# Nanobody substitutions against a bacterial nucleotidyltransferase domain protein

The target, a bacterial nucleotidyltransferase domain-containing protein: MLYERTPYDECRSRREIGETRAVLEREYGKWLDRVVLFGSQARGDATSDSDIDLLVVLRREVVASEEVARMSRHLADISLRHDVVASCVFVSDERFQNGASPFLMNVRREGVAA

The starting nanobody, numbered sequentially along its chain: QVQLQESGGGLVQAGGSLRLSCAASGSIGSIPVTDWDRQAPGKQRELVATITSGGSTNYADSVKGRFTISRDNAKNTVYLQMNSLKPEDTAVYYCNAIIENVAGIFRLYWGQGTQVTVSS

Backbone model:
């Protein structure tokens, strides 16, 4: 059956995003400001091979390597179960609101709440 | 473009040794964590060993004392030294890593897997 898009693939992506958010809520609690979906999943042009790209905004200073290390096993386990890679980029709420990098400007423009 | 490639699997007699390699290539900024997982026929994948960029390691109980994970930062390669192999270690071994590209984006990468077969 050759359809341009399947509802199951969309449901899998939504489940994976939900699982990732649940882990973030457990790990960060009150420090978790928001999770923003970006990239092809946010634009609506994802394929079955597309990654899930998440911006994680924390209400504190961020050392990105430390936050990724904290989340790495969780992301590996989630990505394996869903066979779709979930990627997280960590920023502080100050940098998200005030940062002028092309990356952050694109995420503010095209991102959707996750 | 970042890629992971495993190598070093094969057939070995019980009690023998193998060294698996997981080489990362491409536009790499950093590799904070690399894991080795395995999947035996009919079983779910399980974590075998993990190593961080800071050098911290952790092992599944079933392999402690027999397997050693290590890395060579100059080659962006992580190794799994497997000693005192048992038939129960027979599996496809996968490396996976969270890798930061040069644009600062972290993604999970998986290799294609390498077969390890331990005969009695």
């Amino acid at each position: 059956m050759l359809y341009e898009r399947t509802p199951y693939d969309e449901c899998r992506s939504r489940r994976e995003i939900g699982e990732t958010r649940a882990v973030l809520e457990r790990e960060y609690g009150k420090w978790l400001d928001r999770v923003v979906l970006f990239g092809s999943q946010a634009r609506g042009d994802a394929t079955s091979d597309s990654d899930i790209d998440l911006l994680v905004v924390l209400r504190r200073e961020v050392v990105a390597s430390e936050e990724v290390a904290r989340m790495s096993r969780h992301l590996a386990d989630i990505s394996l179960r869903h066979d779709v890679v979930a990627s997280c980029v960590f920023v502080s709420d100050e940098r998200f609101q005030n940062g002028a990098s092309p990356f952050l400007m694109n995420v503010r423009r095209e991102g959707v709440a996750a | 473009q970042v890629q992971l490639q495993e190598s070093g699997g094969g057939l070995v007699q019980a009690g023998g040794s193998l060294r698996l390699s997981c080489a990362a290539s491409g536009s790499i900024g950093s590799i904070p964590v690399t894991d080795w997982d395995r999947q035996a026929p009919g079983k779910q994948r399980e974590l075998v060993a993990t190593i961080t960029s800071g050098g911290s390691t952790n092992y599944a109980d079933s392999v402690k004392g027999r397997f050693t994970i290590s890395r060579d930062n100059a080659k962006n390669t992580v190794y799994l030294q497997m000693n005192s192999l048992k038939p129960e270690d027979t599996a496809v071994y996968y490396c996976n890593a969270i890798i930061e590209n040069v644009a600062g984006i972290f993604r999970l990468y998986w290799g294609q897997g390498t077969q390890v077969t331990v005969s009695s």

All structures and binding effects below were predicted by computer, not measured in a lab.

## CDR1 and CDR3 along the helical face

The first variant was Asn96→Gly in the binder's CDR3, where asparagine only grazed the target's Ala76. Here's what it did to predicted affinity: it left it about unchanged. The variant could not be docked reliably, so the tie said little about this side chain. The starting design remained the reference, meaning the best design so far.

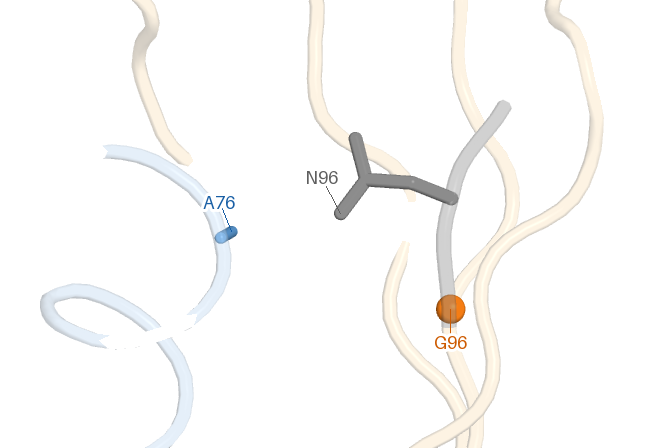
Asn96→Gly near the target's Ala76, with the old side chain gray, the new one orange and target residues blue. Here and below, any dashes link polar atoms that lie close in one sampled model; the text counts only contacts that most of the models share.

Next came Pro32→Phe/Asp35→Tyr/Phe106→Ile. In CDR1, Pro32 had brushed the target's Ser65 and Val68, and Asp35 its Arg73. In CDR3, Phe106 had packed against Val68 and made a backbone hydrogen bond to Ser87. Predicted binding deteriorated. No dependable pose emerged, and the loss could not be assigned to any one substitution.

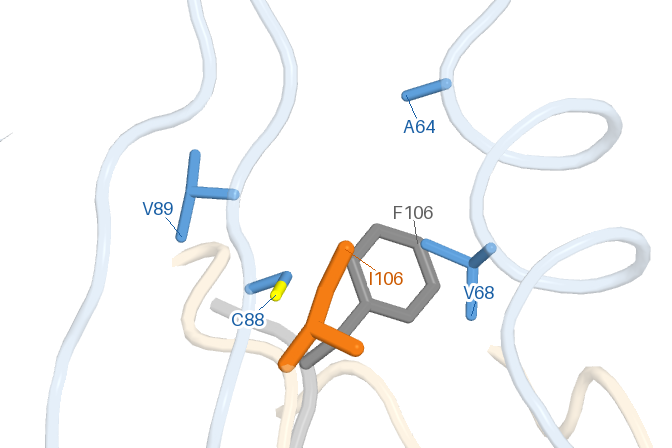
Phe106→Ile, overlaid on the earlier pose, with the target's Ala64, Val68, Cys88 and Val89.

Leu108→Trp enlarged a CDR3 side chain that rested on the target's Ala76. It seemed unfavorable to modelled binding when placed in the reference. The pose was uncertain, but an indole may simply have been too bulky to lie against this helix.

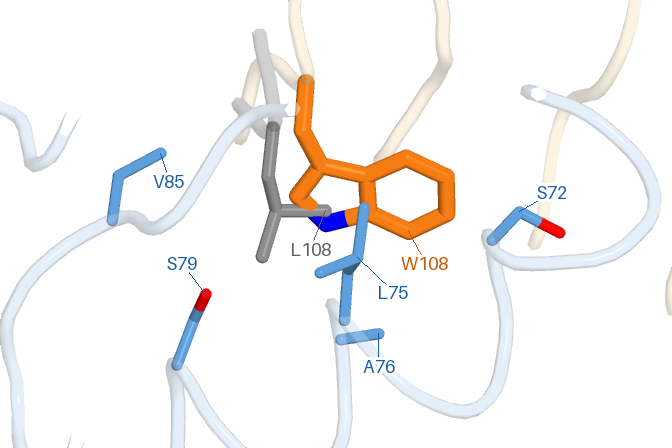
Leu108→Trp beside the target's Leu75, Ala76, Ser79 and Val85.

Consider Pro32→Gly, which removed the ring that lightly touched the target's Ser65 and Val68. It tended to worsen predicted binding. With no trustworthy pose, I could only guess that CDR1 missed proline's rigidity or its small packing surface.

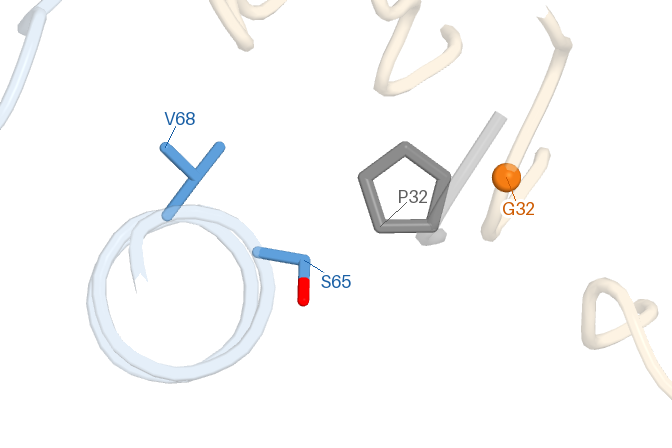
Pro32→Gly next to the target's Ser65 and Val68.

Val33→Ile added a carbon to a CDR1 residue lying against the target's Ala69 and Ser72. With it present, the binder's predicted grip held about steady. Ile33 made no consistent target contact, so the contacts did not explain the tie, and the reference kept valine.

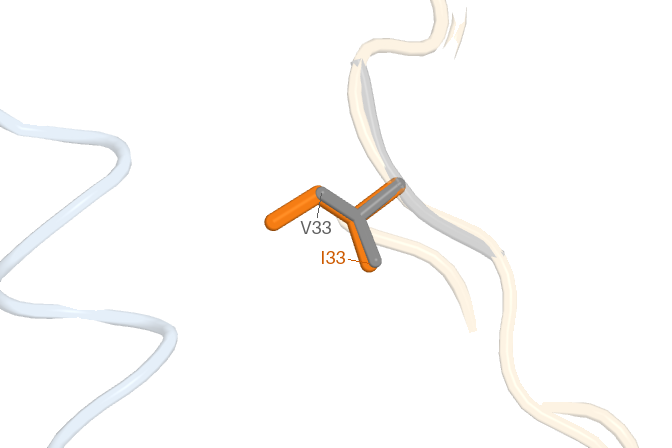
Val33→Ile, with the old binder overlaid on the new pose and no target residue close enough to draw.

## Around the target's strand and its neighboring aspartates

Arg107→Asn replaced a CDR3 arginine that packed on the target's Asp51 and formed salt bridges with Asp51 and Asp53. Here's what that did in the model: it lowered affinity. The binder's placement was unresolved, but a short, neutral amide would have lacked both the reach and the charge to pair with those carboxylates.

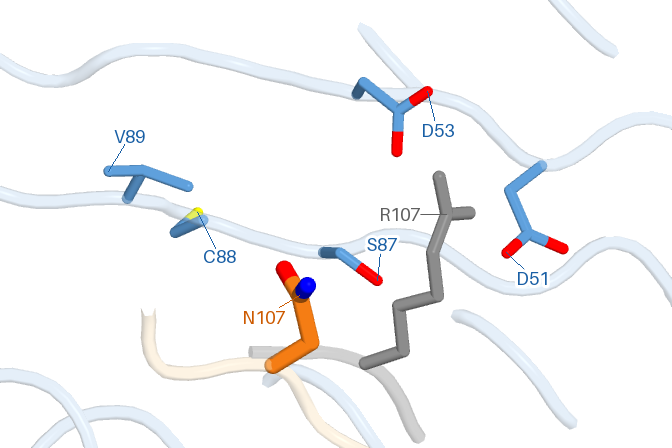
Arg107→Asn with the target's Asp51, Asp53 and Ser87.

Pro32→Ile/Phe106→His/Leu108→Lys altered the binder residues touching Ser65 and Val68, Val68 and Ser87, and Ala76, respectively. Computed binding got worse, and no convincing complex was found. Putting polar histidine and charged lysine on nonpolar surface was a plausible cost, though it could not be separated from the loss of proline.

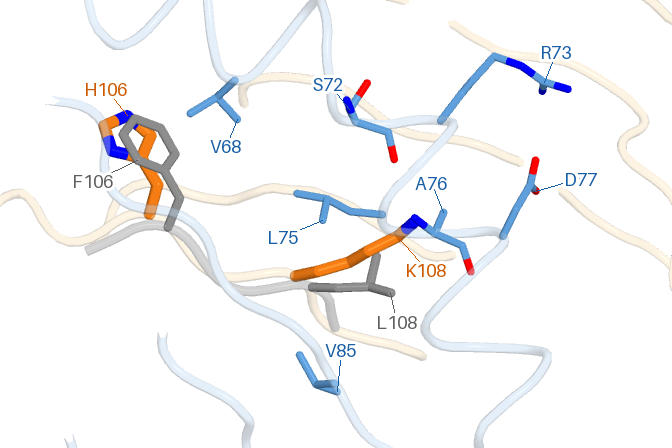
Phe106→His/Leu108→Lys, overlaid on the earlier pose, near the target's Val68, Leu75, Ala76 and Val85.

Phe106→Leu/Arg107→Lys/Leu108→Phe rewrote the CDR3 stretch that met the target's Val68, Ser87, Asp51, Asp53 and Ala76. In the reference, this combination appeared unfavorable to predicted binding. Its pose was unreliable. Hydrophobicity and charge were both retained, which suggested that shape mattered somewhere in this stretch.

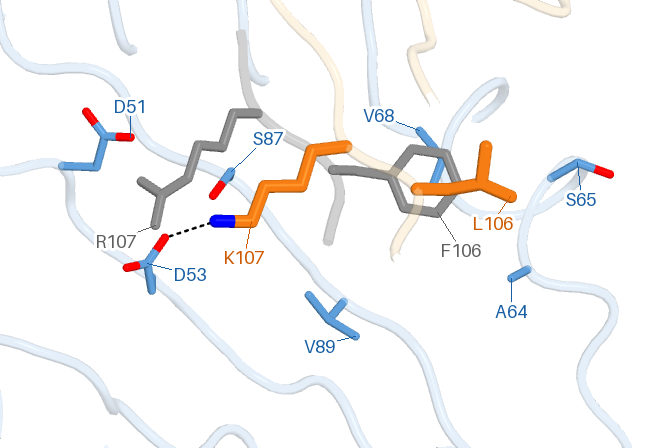
Arg107→Lys/Phe106→Leu with the target's Asp51, Asp53, Val68 and Ser87.

Take Phe106→Lys alone, at the position that packed on the target's Val68 and hydrogen-bonded to Ser87. It tended to weaken modelled binding. No clear pose resulted, but a flexible, charged chain was probably a poor stand-in for a flat ring against valine.

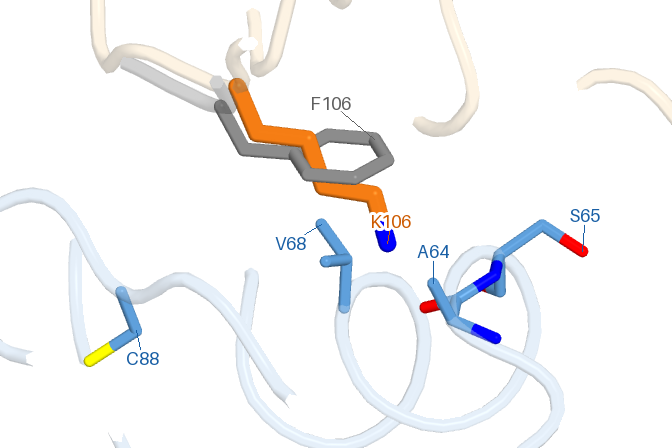
Phe106→Lys, overlaid on the earlier pose, with the target's Ala64, Ser65, Val68 and Cys88.

Pro32→His/Ile98→Leu/Phe106→Tyr changed three binder residues around the target's Val68. Pro32 had also skimmed Ser65, Ile98 in CDR3 had packed on Ser72, and Phe106 had bonded to Ser87. With these substitutions present, the predicted hold loosened. The complex was poorly defined and no single change could be blamed, so the starting design was still the reference.

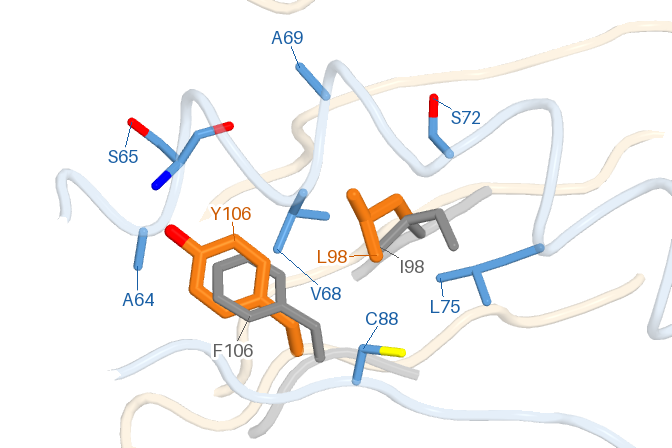
Phe106→Tyr/Ile98→Leu, overlaid on the earlier pose, with the target's Ala64, Val68, Ser72 and Leu75.

## Nonpolar contacts on the strand and helix

Ile105→Phe changed the CDR3 residue lying on the target's Val89 and Phe103. Here's what it did to computed affinity: it raised it, and the variant became the reference. Phe105 touched the same partners. In this background, the ring may have covered that hydrophobic patch a little more fully.

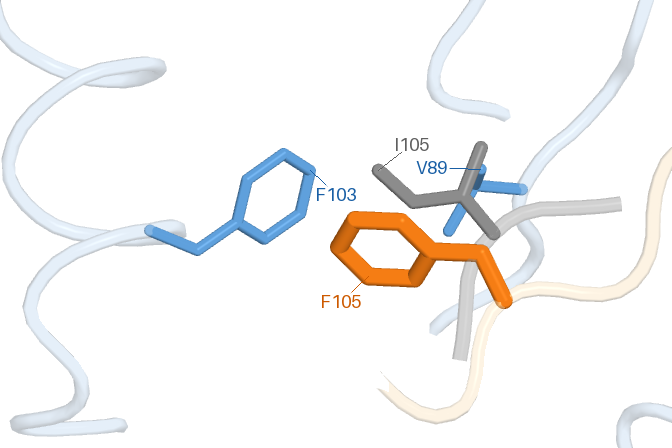
Ile105→Phe against the target's Val89 and Phe103.

Phe106→Tyr was then tried alone, where phenylalanine now packed on the target's Ala64, Ser65 and Val68. Predicted binding improved, and tyrosine was carried forward. It kept the same neighbors and showed no new hydrogen bond, so the contacts left the gain unexplained. The earlier triple had contained this same substitution, a reminder not to judge one change by the fate of a group.

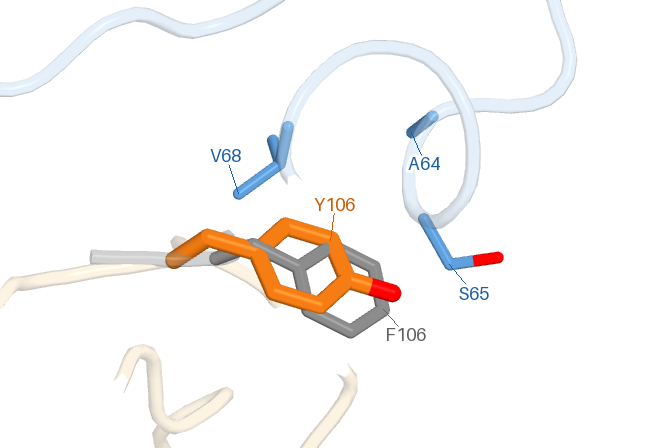
Phe106→Tyr beside the target's Ala64, Ser65 and Val68.

Ile98→Phe put a ring where isoleucine had met the target's Val68 and Ser72. It seemed favorable to modelled binding and joined the reference. Phe98 kept those contacts and also reached Leu75, while the binder's Pro32 settled onto Ser65 and Val68. Better filling along the helix apparently outweighed losing the binder's Arg107 salt bridge to Asp53 and its Trp110 contact with Ala76.

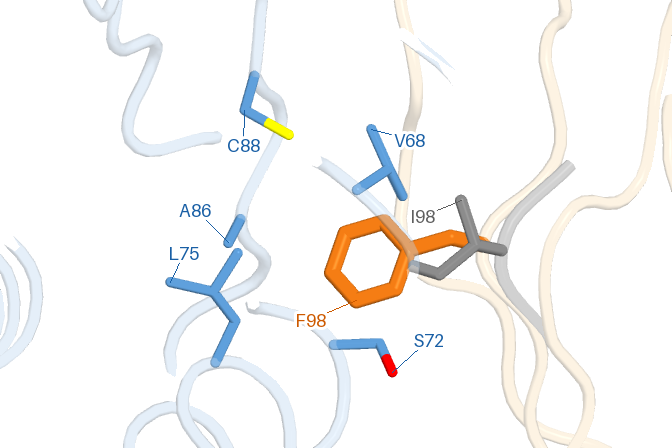
Ile98→Phe with the target's Val68, Ser72 and Leu75.

Consider Val33→Ile again, with valine still on the target's Ala69 and Ser72. This time it tended to worsen predicted binding and was dropped. Isoleucine touched the same residues, so the contacts offered no explanation. In neither background did the extra carbon seem to find useful space.

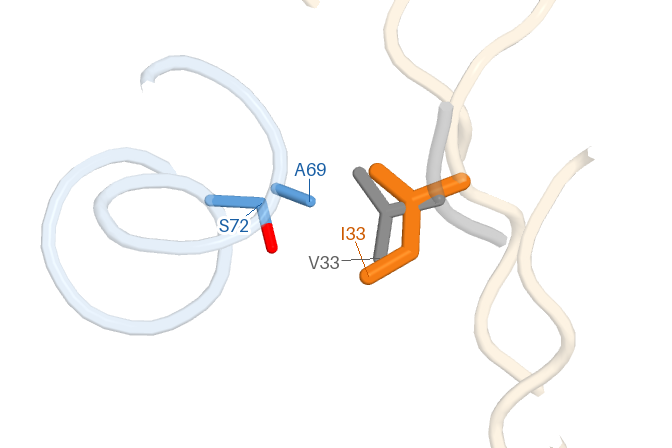
Val33→Ile against the target's Ala69 and Ser72.

Leu108→Phe replaced a leucine that packed on the target's Ala76 and shared a backbone-to-backbone hydrogen bond with Ala86. With phenylalanine present, the predicted hold loosened sharply, and the reference kept leucine.

Phe108 touched Ala76, Val85 and Ser87 and made a backbone hydrogen bond to Ser87, but the Ala86 bond was gone. Elsewhere in the binder, Arg107 regained Asp53 and Trp110 reached Val85. The ring probably pushed CDR3 out of its pairing with the target's strand, a cost the added contacts could not repay. That also fitted the earlier result with tryptophan.

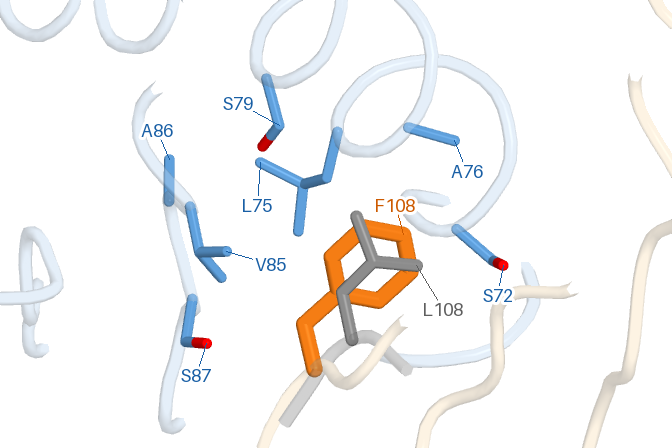
Leu108→Phe among the target's Ala76, Val85, Ala86 and Ser87.

## CDR2 and the CDR3 turn

In Gly54→Ser/Ala103→Asn/Phe105→Ile, the binder's Gly54 (CDR2) and Ala103 (CDR3) had no lasting target contact, while Phe105 lay on the target's Phe38 and Val89. Here's what the set did to predicted affinity: it raised it, and all three entered the reference.

Ser54 and Asn103 made no consistent contact either, and Ile105 kept Phe38 and Val89. Neither the contacts nor any single-substitution variant revealed the source of the gain. It did show that position 105 need not be aromatic.

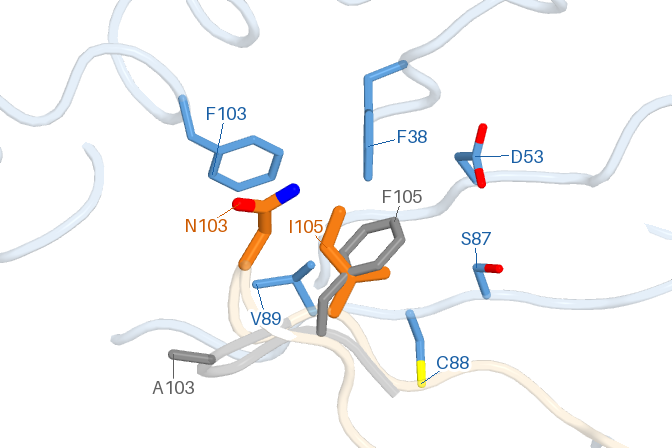
Phe105→Ile/Ala103→Asn near the target's Phe38, Val89 and Phe103.

Tyr106→Ala removed the ring from a residue that packed on the target's Ala64 and Val68 and paired its backbone with Cys88. Computed binding deteriorated greatly, so tyrosine stayed. No reliable pose remained. Alanine could in principle make the same backbone bond, which suggested that the ring's packing was what held this segment in place.

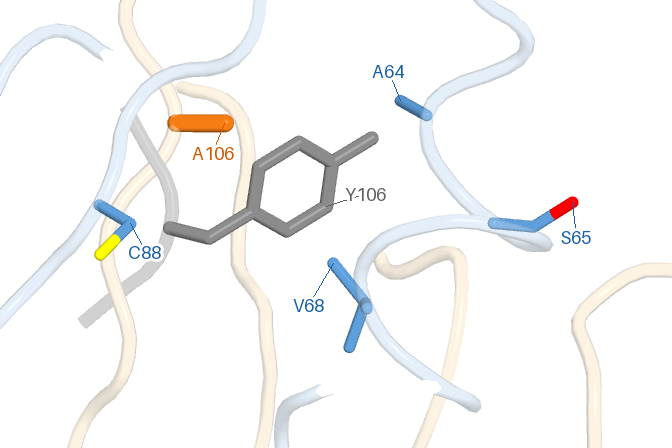
Tyr106→Ala with the target's Ala64, Val68 and Cys88.

Asn101→Gly changed a CDR3 residue that had no persistent contact with the target. It appeared favorable to predicted binding and was kept. Gly101 had no such contact either, so any benefit was presumably indirect. Glycine may have let the loop turn with less strain.

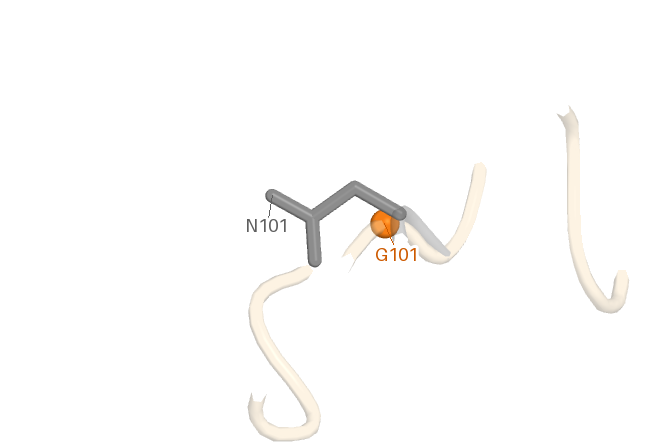
Asn101→Gly, with no target residue close enough to draw.

## The interface as a whole

That variant was the best overall: QVQLQESGGGLVQAGGSLRLSCAASGSIGSIPVTDWDRQAPGKQRELVATITSSGSTNYADSVKGRFTISRDNAKNTVYLQMNSLKPEDTAVYYCNAFIEGVNGIYRLYWGQGTQVTVSS

It differed from the start by Gly54→Ser/Ile98→Phe/Asn101→Gly/Ala103→Asn/Phe106→Tyr. It was predicted to bind far better, and its interface was modelled with confidence.

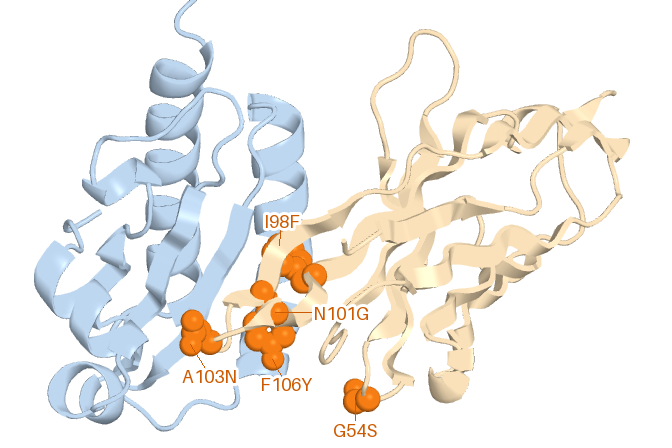
The whole final complex, with the target pale blue, the binder pale orange and side chains that differ from the start as orange spheres.

The predictions favored a CDR3 that paired with the target's strand, through backbone hydrogen bonds from Tyr106 to Cys88 and from Leu108 to Ala86, while its side chains packed on the neighboring helix. They favored an aromatic ring at binder position 106, preferably tyrosine, against Val68, and phenylalanine at 98 across Val68, Ser72 and Leu75. Leucine suited 108, on Ala76, and arginine suited 107, paired with Asp51. Position 105 took either isoleucine or phenylalanine on the patch of Phe38, Val89 and Phe103, with the binder's Asn103 also touching the target's Phe103 in the final model. Away from the contacts, glycine was preferred at 101.

In CDR1, the models favored keeping the compact Pro32 and Val33 against the helix. The binder's Asp35 and Asp37 formed salt bridges with the target's Arg73, Leu47 packed on that same arginine, and Arg45 and Trp110 packed on Leu80, though none of these was tested alone.

The predictions argued against glycine at 32, extra bulk at 33 and a short, neutral residue at 107. Above all, they disfavored a small or charged side chain at 106 and an aromatic ring at 108, where extra contacts came at the expense of backbone pairing with the target.